Nanobody variants against a Marinomonas ankyrin repeat protein

The target is a Marinomonas sequence containing three ankyrin repeats: MSNMNSSSHELQETLNQLTNDYIESEDLGDGHTLLVAACFDNDLDALKIFHKKGVDFTVRNHIGTSTLEACAMNGSIECLSYILENHIVDEMINEQEPMSGFYPAFYAASQNFEDCYNLLKQYGADVNMEGPFDKTASEVLQLIKEQAN

The starting nanobody, numbered sequentially along its chain, is: DVQLVESGGGLVQAGGSLRLSCAASGFTLNDLFLYWGRQAPGKGREWVSGIEGIKGDIAYASSVKGRFTISRDNAKNTLYLQMNNLKPEDTALYYCARLAFRDEGDDSSDLLHWGQGTQVTVSS

All structures and changes in binding described here are computational predictions, and none has been checked by experiment.

The first mutant combines Ile54→Leu in CDR2 with Leu112→Phe in CDR3. In the starting nanobody, Ile54 rests against target Leu143, Ile144 and Gln147, and Leu112 against target Met73. Predicted binding is reduced, and the starting sequence remains the working design. The mutant cannot be placed reliably on the target, so its contacts are unknown and neither substitution can be singled out.

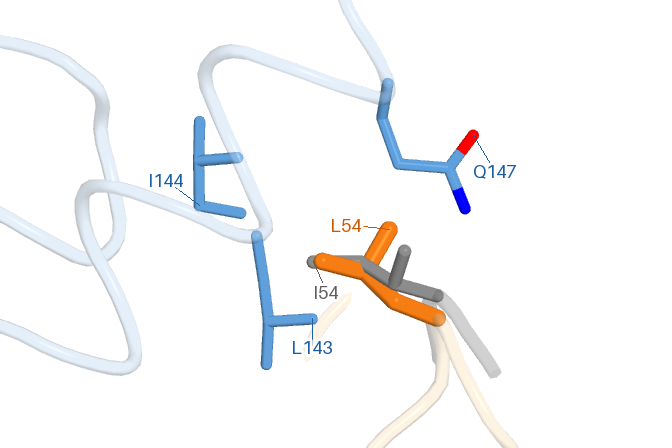
Ile54→Leu is shown with the old side chain in gray, the new one in orange, and target Leu143, Ile144 and Gln147 in blue. Dashes in these pictures mark polar contacts in a single prediction; the text goes by what most predictions agree on, which may be fewer bonds.

Glu52→His in CDR2 is paired with Leu112→Lys. Glu52 lies against target Phe133 and Lys135, while Leu112 meets target Met73. Computed binding goes down, and the pair is dropped. No dependable model of the complex emerges, although removing an acid beside a lysine and placing a charge beside a methionine could both be unfavorable.

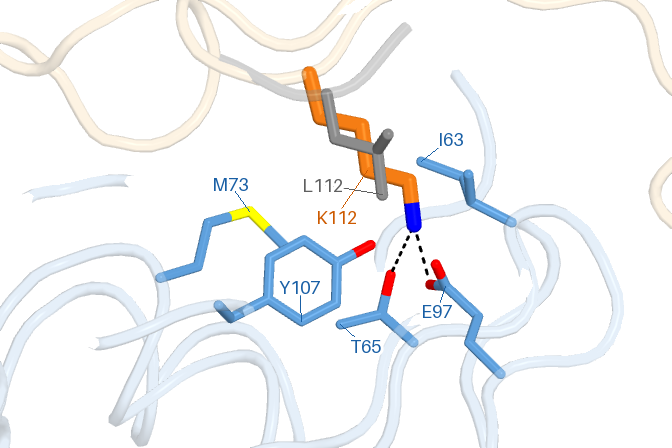
Leu112→Lys is shown with target Ile63, Thr65, Met73, Glu97 and Tyr107.

Tyr35→Thr shortens a CDR1 residue that touches target Ser100. This mutant comes out behind in the prediction and is not kept. Its placement is uncertain, but threonine may be too short or too polar to fill the space beside this target loop.

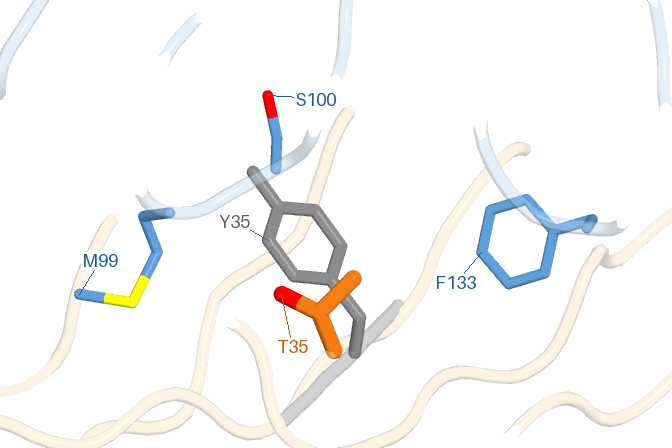
Tyr35→Thr appears beside target Met99, Ser100 and Phe133.

Leu34→Val in CDR1 is made together with Glu52→Asp. Leu34 has no consistent contact with the target, whereas Glu52 lies against target Phe133 and Lys135. Predicted binding is improved, and the mutant becomes the working design. Asp52 keeps the Phe133 contact and forms a salt bridge with Lys135, while Val34 only grazes Phe133. Nearby, binder Ile54 gains contact with target Val140 and a backbone hydrogen bond to target Gln147. The shorter acid may position its charge better against the lysine, though the effects of the two substitutions cannot be separated.

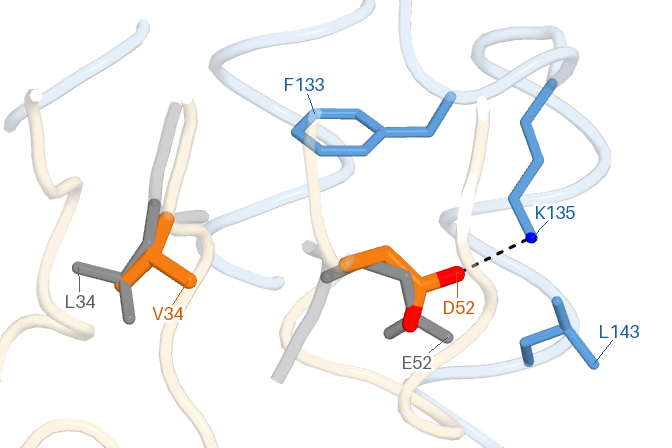
Glu52→Asp and Leu34→Val are shown with target Phe133, Lys135 and Leu143.

The next mutant carries Asp57→Glu in CDR2 and Leu111→Phe in CDR3. Asp57 forms a salt bridge with target Lys135, and Leu111 touches target Met73. Predicted binding is weaker, so neither is adopted. Both new residues keep those interactions, but binder Leu99 loses contact with Met73. The phenyl ring may crowd the methionine, or the longer acid may make a less favorable bridge.

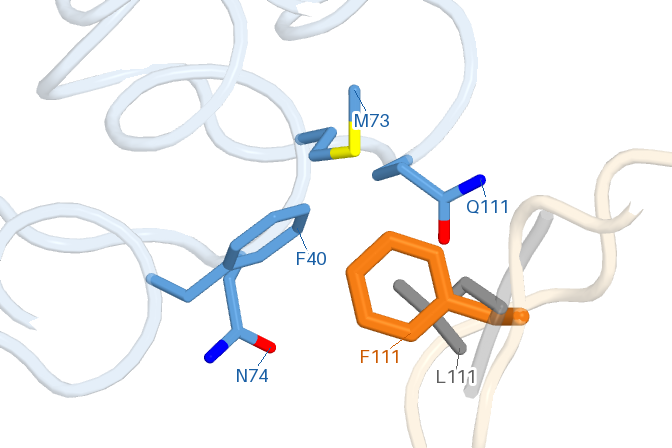
Leu111→Phe is drawn with target Phe40, Met73, Asn74 and Gln111.

Leu112→Phe is then made alone, replacing a leucine that sits against target Met73. It scores below the working design in the prediction and is set aside. Phe112 contacts target Ile63 instead, and binder Leu99 also parts from Met73. An aromatic ring here seems to disturb the aliphatic packing around the methionine.

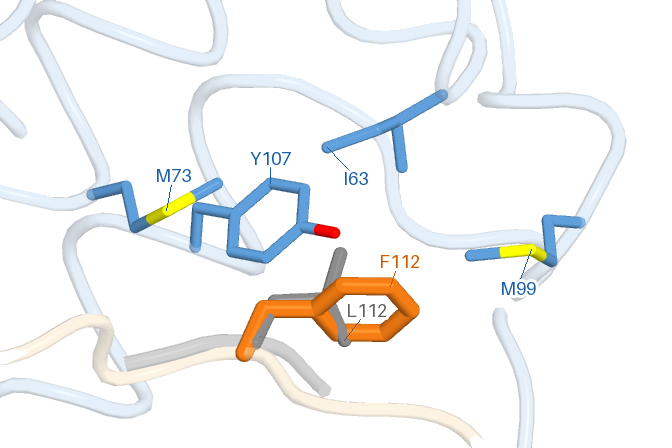
Leu112→Phe is shown with target Ile63, Met73, Met99 and Tyr107.

Lys55→Met removes the charge from a CDR2 residue that leans on target Leu143. Computed binding goes down, and Lys55 stays. Methionine still touches Leu143, and binder Leu32 and Phe33 gain contacts, but binder Tyr35, Ile54 and Ala59 separate from target Phe133, Val140 and Asp134, respectively. The cost may lie in this shift of the surrounding loops.

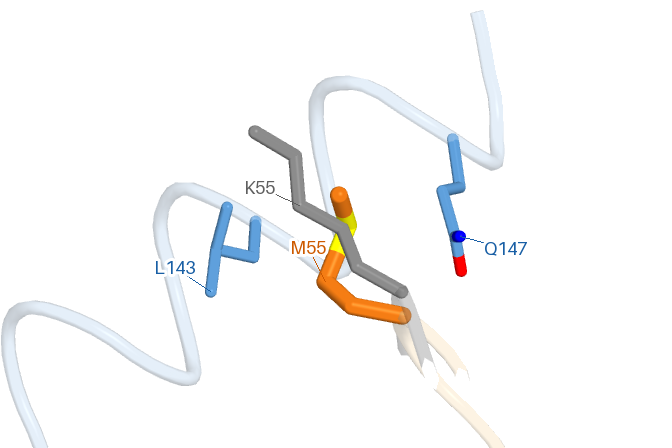
Lys55→Met appears beside target Leu143 and Gln147.

Ser108→Pro alters a CDR3 residue with no stable target contact. Predicted binding is stronger, and the substitution is carried forward. Pro108 lies against target Phe40 and Asn74, although binder Phe101 loses contact with target Ser110 and binder Trp114 with target Ile63. The proline ring probably offers a nonpolar surface to the phenylalanine, and its restricted backbone may also steady the loop.

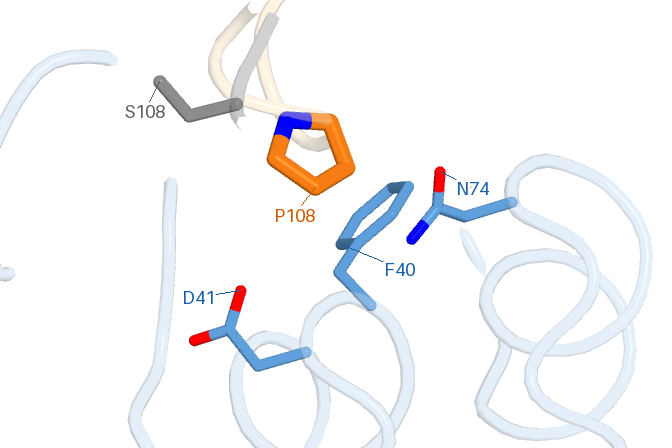
Ser108→Pro is shown near target Phe40, Asp41 and Asn74, with the earlier binder superimposed on the new pose.

Tyr35→Leu replaces a tyrosine that now touches target Ser100, Phe102 and Phe133. The mutant comes out ahead in the prediction and becomes the working design. Leu35 keeps Ser100 and Phe133 but gives up Phe102, and binder Trp114 gains contact with Ser100. Taken with the threonine result, this suggests that the site suits a medium-sized hydrophobic residue, long enough to reach the target while leaving room for its neighbors.

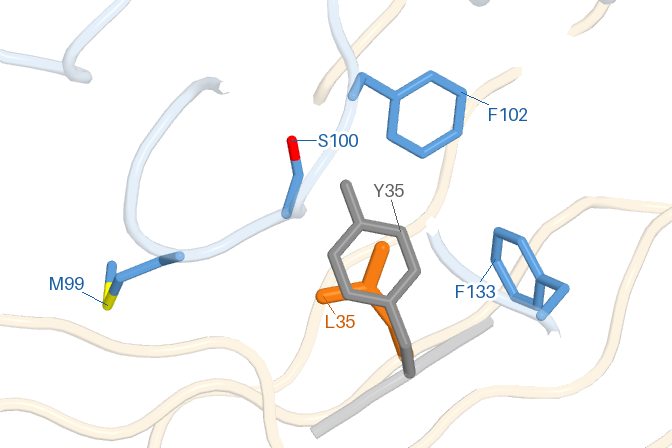
Tyr35→Leu is drawn with target Met99, Ser100, Phe102 and Phe133.

Pro108→Ser restores serine where proline meets target Phe40 and Asn74. Predicted binding is reduced, so proline is retained. Serine only brushes Asn74, and binder Arg102 also loses its packing against that residue. The reversal supports a role for proline in seating this part of CDR3.

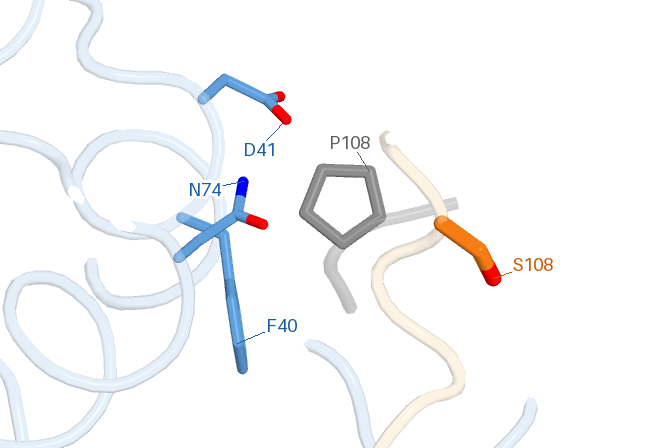
Pro108→Ser is shown with target Phe40, Asp41 and Asn74.

Asp52→Trp replaces the acid that touches target Phe133 and pairs with target Lys135. Computed binding goes down sharply, and Asp52 stays. Tryptophan spreads across target Phe133, Lys135, Val140, Leu143 and Ile144, but the salt bridge is gone and binder Ile54 no longer reaches Val140. The wider hydrophobic contact apparently cannot make up for the lost charge pair and the disturbance to neighboring residues.

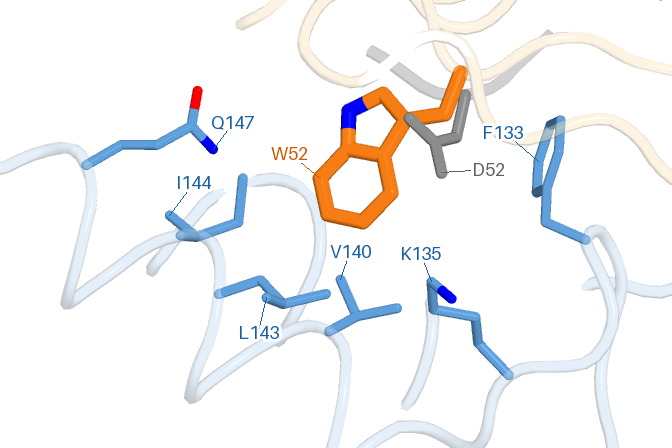
Asp52→Trp appears with target Phe133, Lys135, Val140, Leu143, Ile144 and Gln147.

Gly105→Val adds a side chain at a CDR3 position that makes no lasting contact with the target. Computed binding goes up, and valine enters the working design. Val105 makes no lasting contact either. Elsewhere, binder Asp107 comes close to the like-charged target Asp41, and binder Leu112 leaves target Met73. These changes do not explain the gain, which may arise from the conformation of the loop.

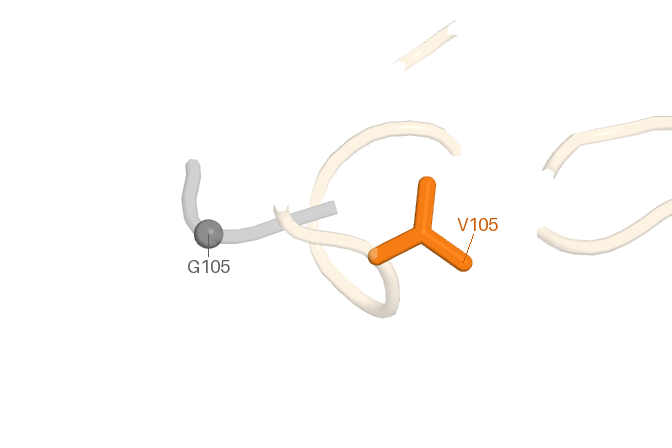
Gly105→Val is shown with the earlier binder superimposed on the new pose and no target residue near enough to draw.

Leu111→Ile moves the branch point of a side chain that touches target Met73. Predicted binding is essentially unchanged, and the working design keeps leucine. Ile111 holds the same contact, while binder Leu32 and Phe33 gain packing and binder Asp52, Ile54 and Leu99 lose some. Either aliphatic isomer appears acceptable beside the methionine.

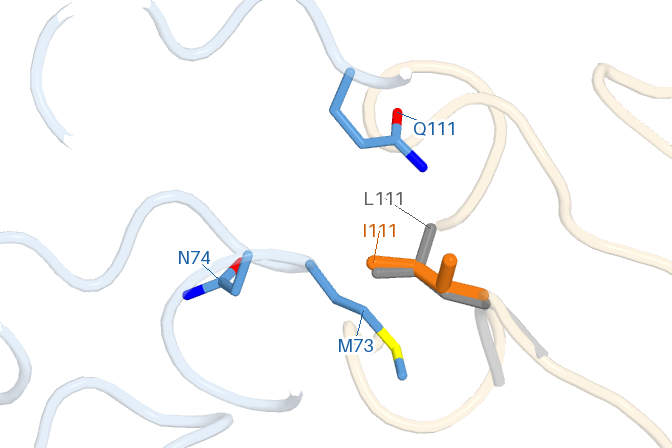
Leu111→Ile is drawn with target Met73, Asn74 and Gln111.

Ile51→Trp and Ala59→Phe together enlarge two CDR2 residues. Ile51 makes only glancing contact with target Phe133, and Ala59 sits against target Phe133 and Asp134. Predicted binding is much weaker, and both are discarded. Trp51 still scarcely reaches Phe133, Phe59 exchanges Asp134 for target Lys135, and binder Ile54 loses target Val140. There is probably too little room for the added bulk, though either substitution could be responsible.

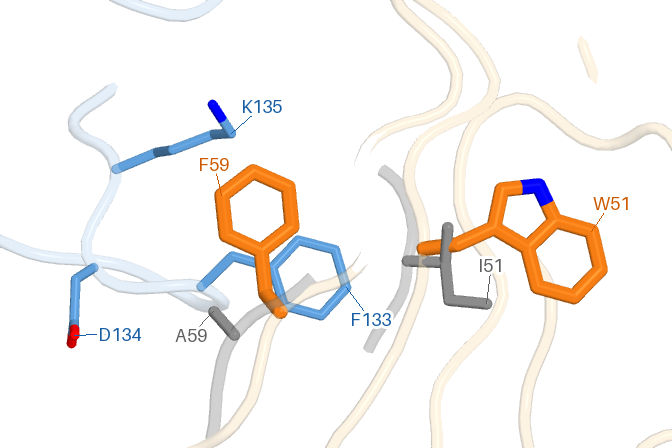
Ala59→Phe and Ile51→Trp are shown with target Phe133, Asp134 and Lys135.

Arg102→Leu changes a CDR3 residue that hydrogen-bonds to target Asn74, lies against it and target Phe113, and makes a backbone hydrogen bond to target Gln111. The mutant falls far behind in the prediction, and arginine is kept. Leucine preserves the backbone bond and the Phe113 contact but loses Asn74. Binder Leu99 and Pro108 also separate from target Met73 and Phe40, respectively, suggesting that the long polar side chain helps anchor much of CDR3.

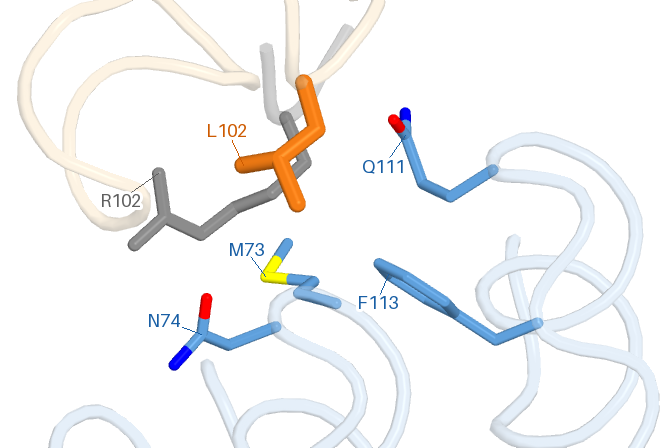
Arg102→Leu appears with target Met73, Asn74, Gln111 and Phe113.

Leu99→Phe places a ring at a CDR3 position that contacts target Met73, Phe102 and Tyr107. Computed binding is about the same, and Leu99 remains. Phe99 keeps these partners and adds target Gln111. The site seems able to accept a larger hydrophobic residue without benefiting from it.

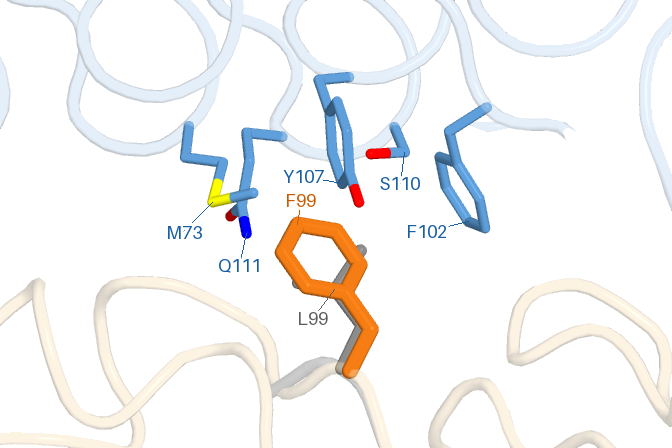
Leu99→Phe is drawn with target Met73, Phe102, Tyr107, Ser110 and Gln111.

Gly50→Trp introduces a side chain where CDR2 only skims target Phe133. Predicted binding is greatly reduced, and glycine is retained. Trp50 hydrogen-bonds to the backbone of target Ser100 and contacts target Ser100, Phe102, Pro132 and Phe133. However, binder Trp47 loses both its backbone-to-backbone hydrogen bond with target Met99 and its contact with Phe133, and binder Arg45 leaves target Pro98. The new indole probably displaces framework interactions worth more than its own.

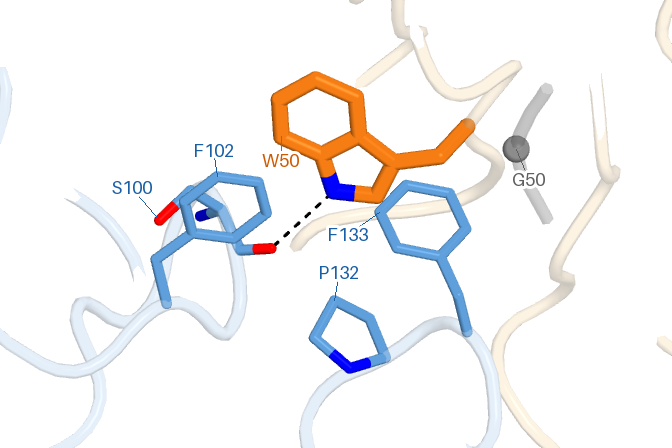
Gly50→Trp is shown with target Ser100, Phe102, Pro132 and Phe133.

The best design of the series carries Leu34→Val, Tyr35→Leu, Glu52→Asp, Gly105→Val and Ser108→Pro. Its predicted binding is far stronger than that of the starting nanobody, and its interface is modelled with confidence. Its sequence is: DVQLVESGGGLVQAGGSLRLSCAASGFTLNDLFVLWGRQAPGKGREWVSGIDGIKGDIAYASSVKGRFTISRDNAKNTLYLQMNNLKPEDTALYYCARLAFRDEVDDPSDLLHWGQGTQVTVSS

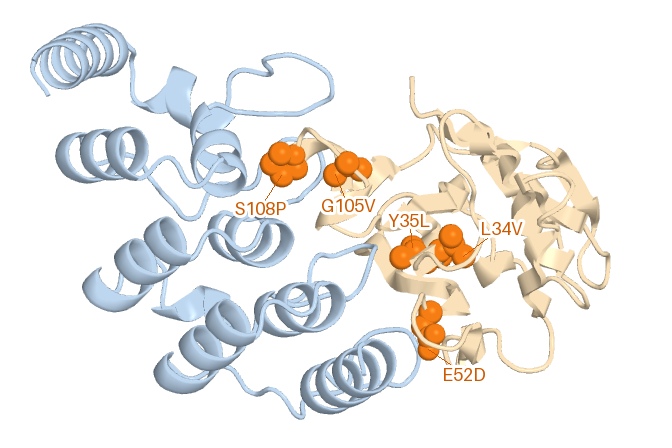
The final complex is shown with the target in pale blue, the binder in pale orange, and the side chains that differ from the start as orange spheres.

Around target Phe133 and Lys135, the predictions favor compact binder residues and negative charge. Aspartates at 52 and 57 pair with the lysine, Gly50 and Ala59 stay small, and Phe33 and a medium-sized hydrophobic residue at 35, best leucine among those tried, meet the phenylalanine. Binder Ile54 covers the helical surface at target Val140, Leu143 and Ile144. Framework residues Arg45, Trp47, Tyr95 and Trp114 hold the target loop around Met99, and the backbone hydrogen bond made by Trp47 appears worth preserving.

In CDR3, the predictions favor arginine at 102 to reach target Asn74, proline at 108 against target Phe40, and valine over glycine at 105. Beside target Met73, they accept leucine or phenylalanine at binder position 99 and leucine or isoleucine at 111. They disfavor threonine at 35, methionine at 55 and phenylalanine at 112. The largest predicted losses come from replacing Arg102 with leucine and from putting large aromatic residues into CDR2 at 50, at 52, or at 51 and 59 together, even where the new side chain touches more of the target.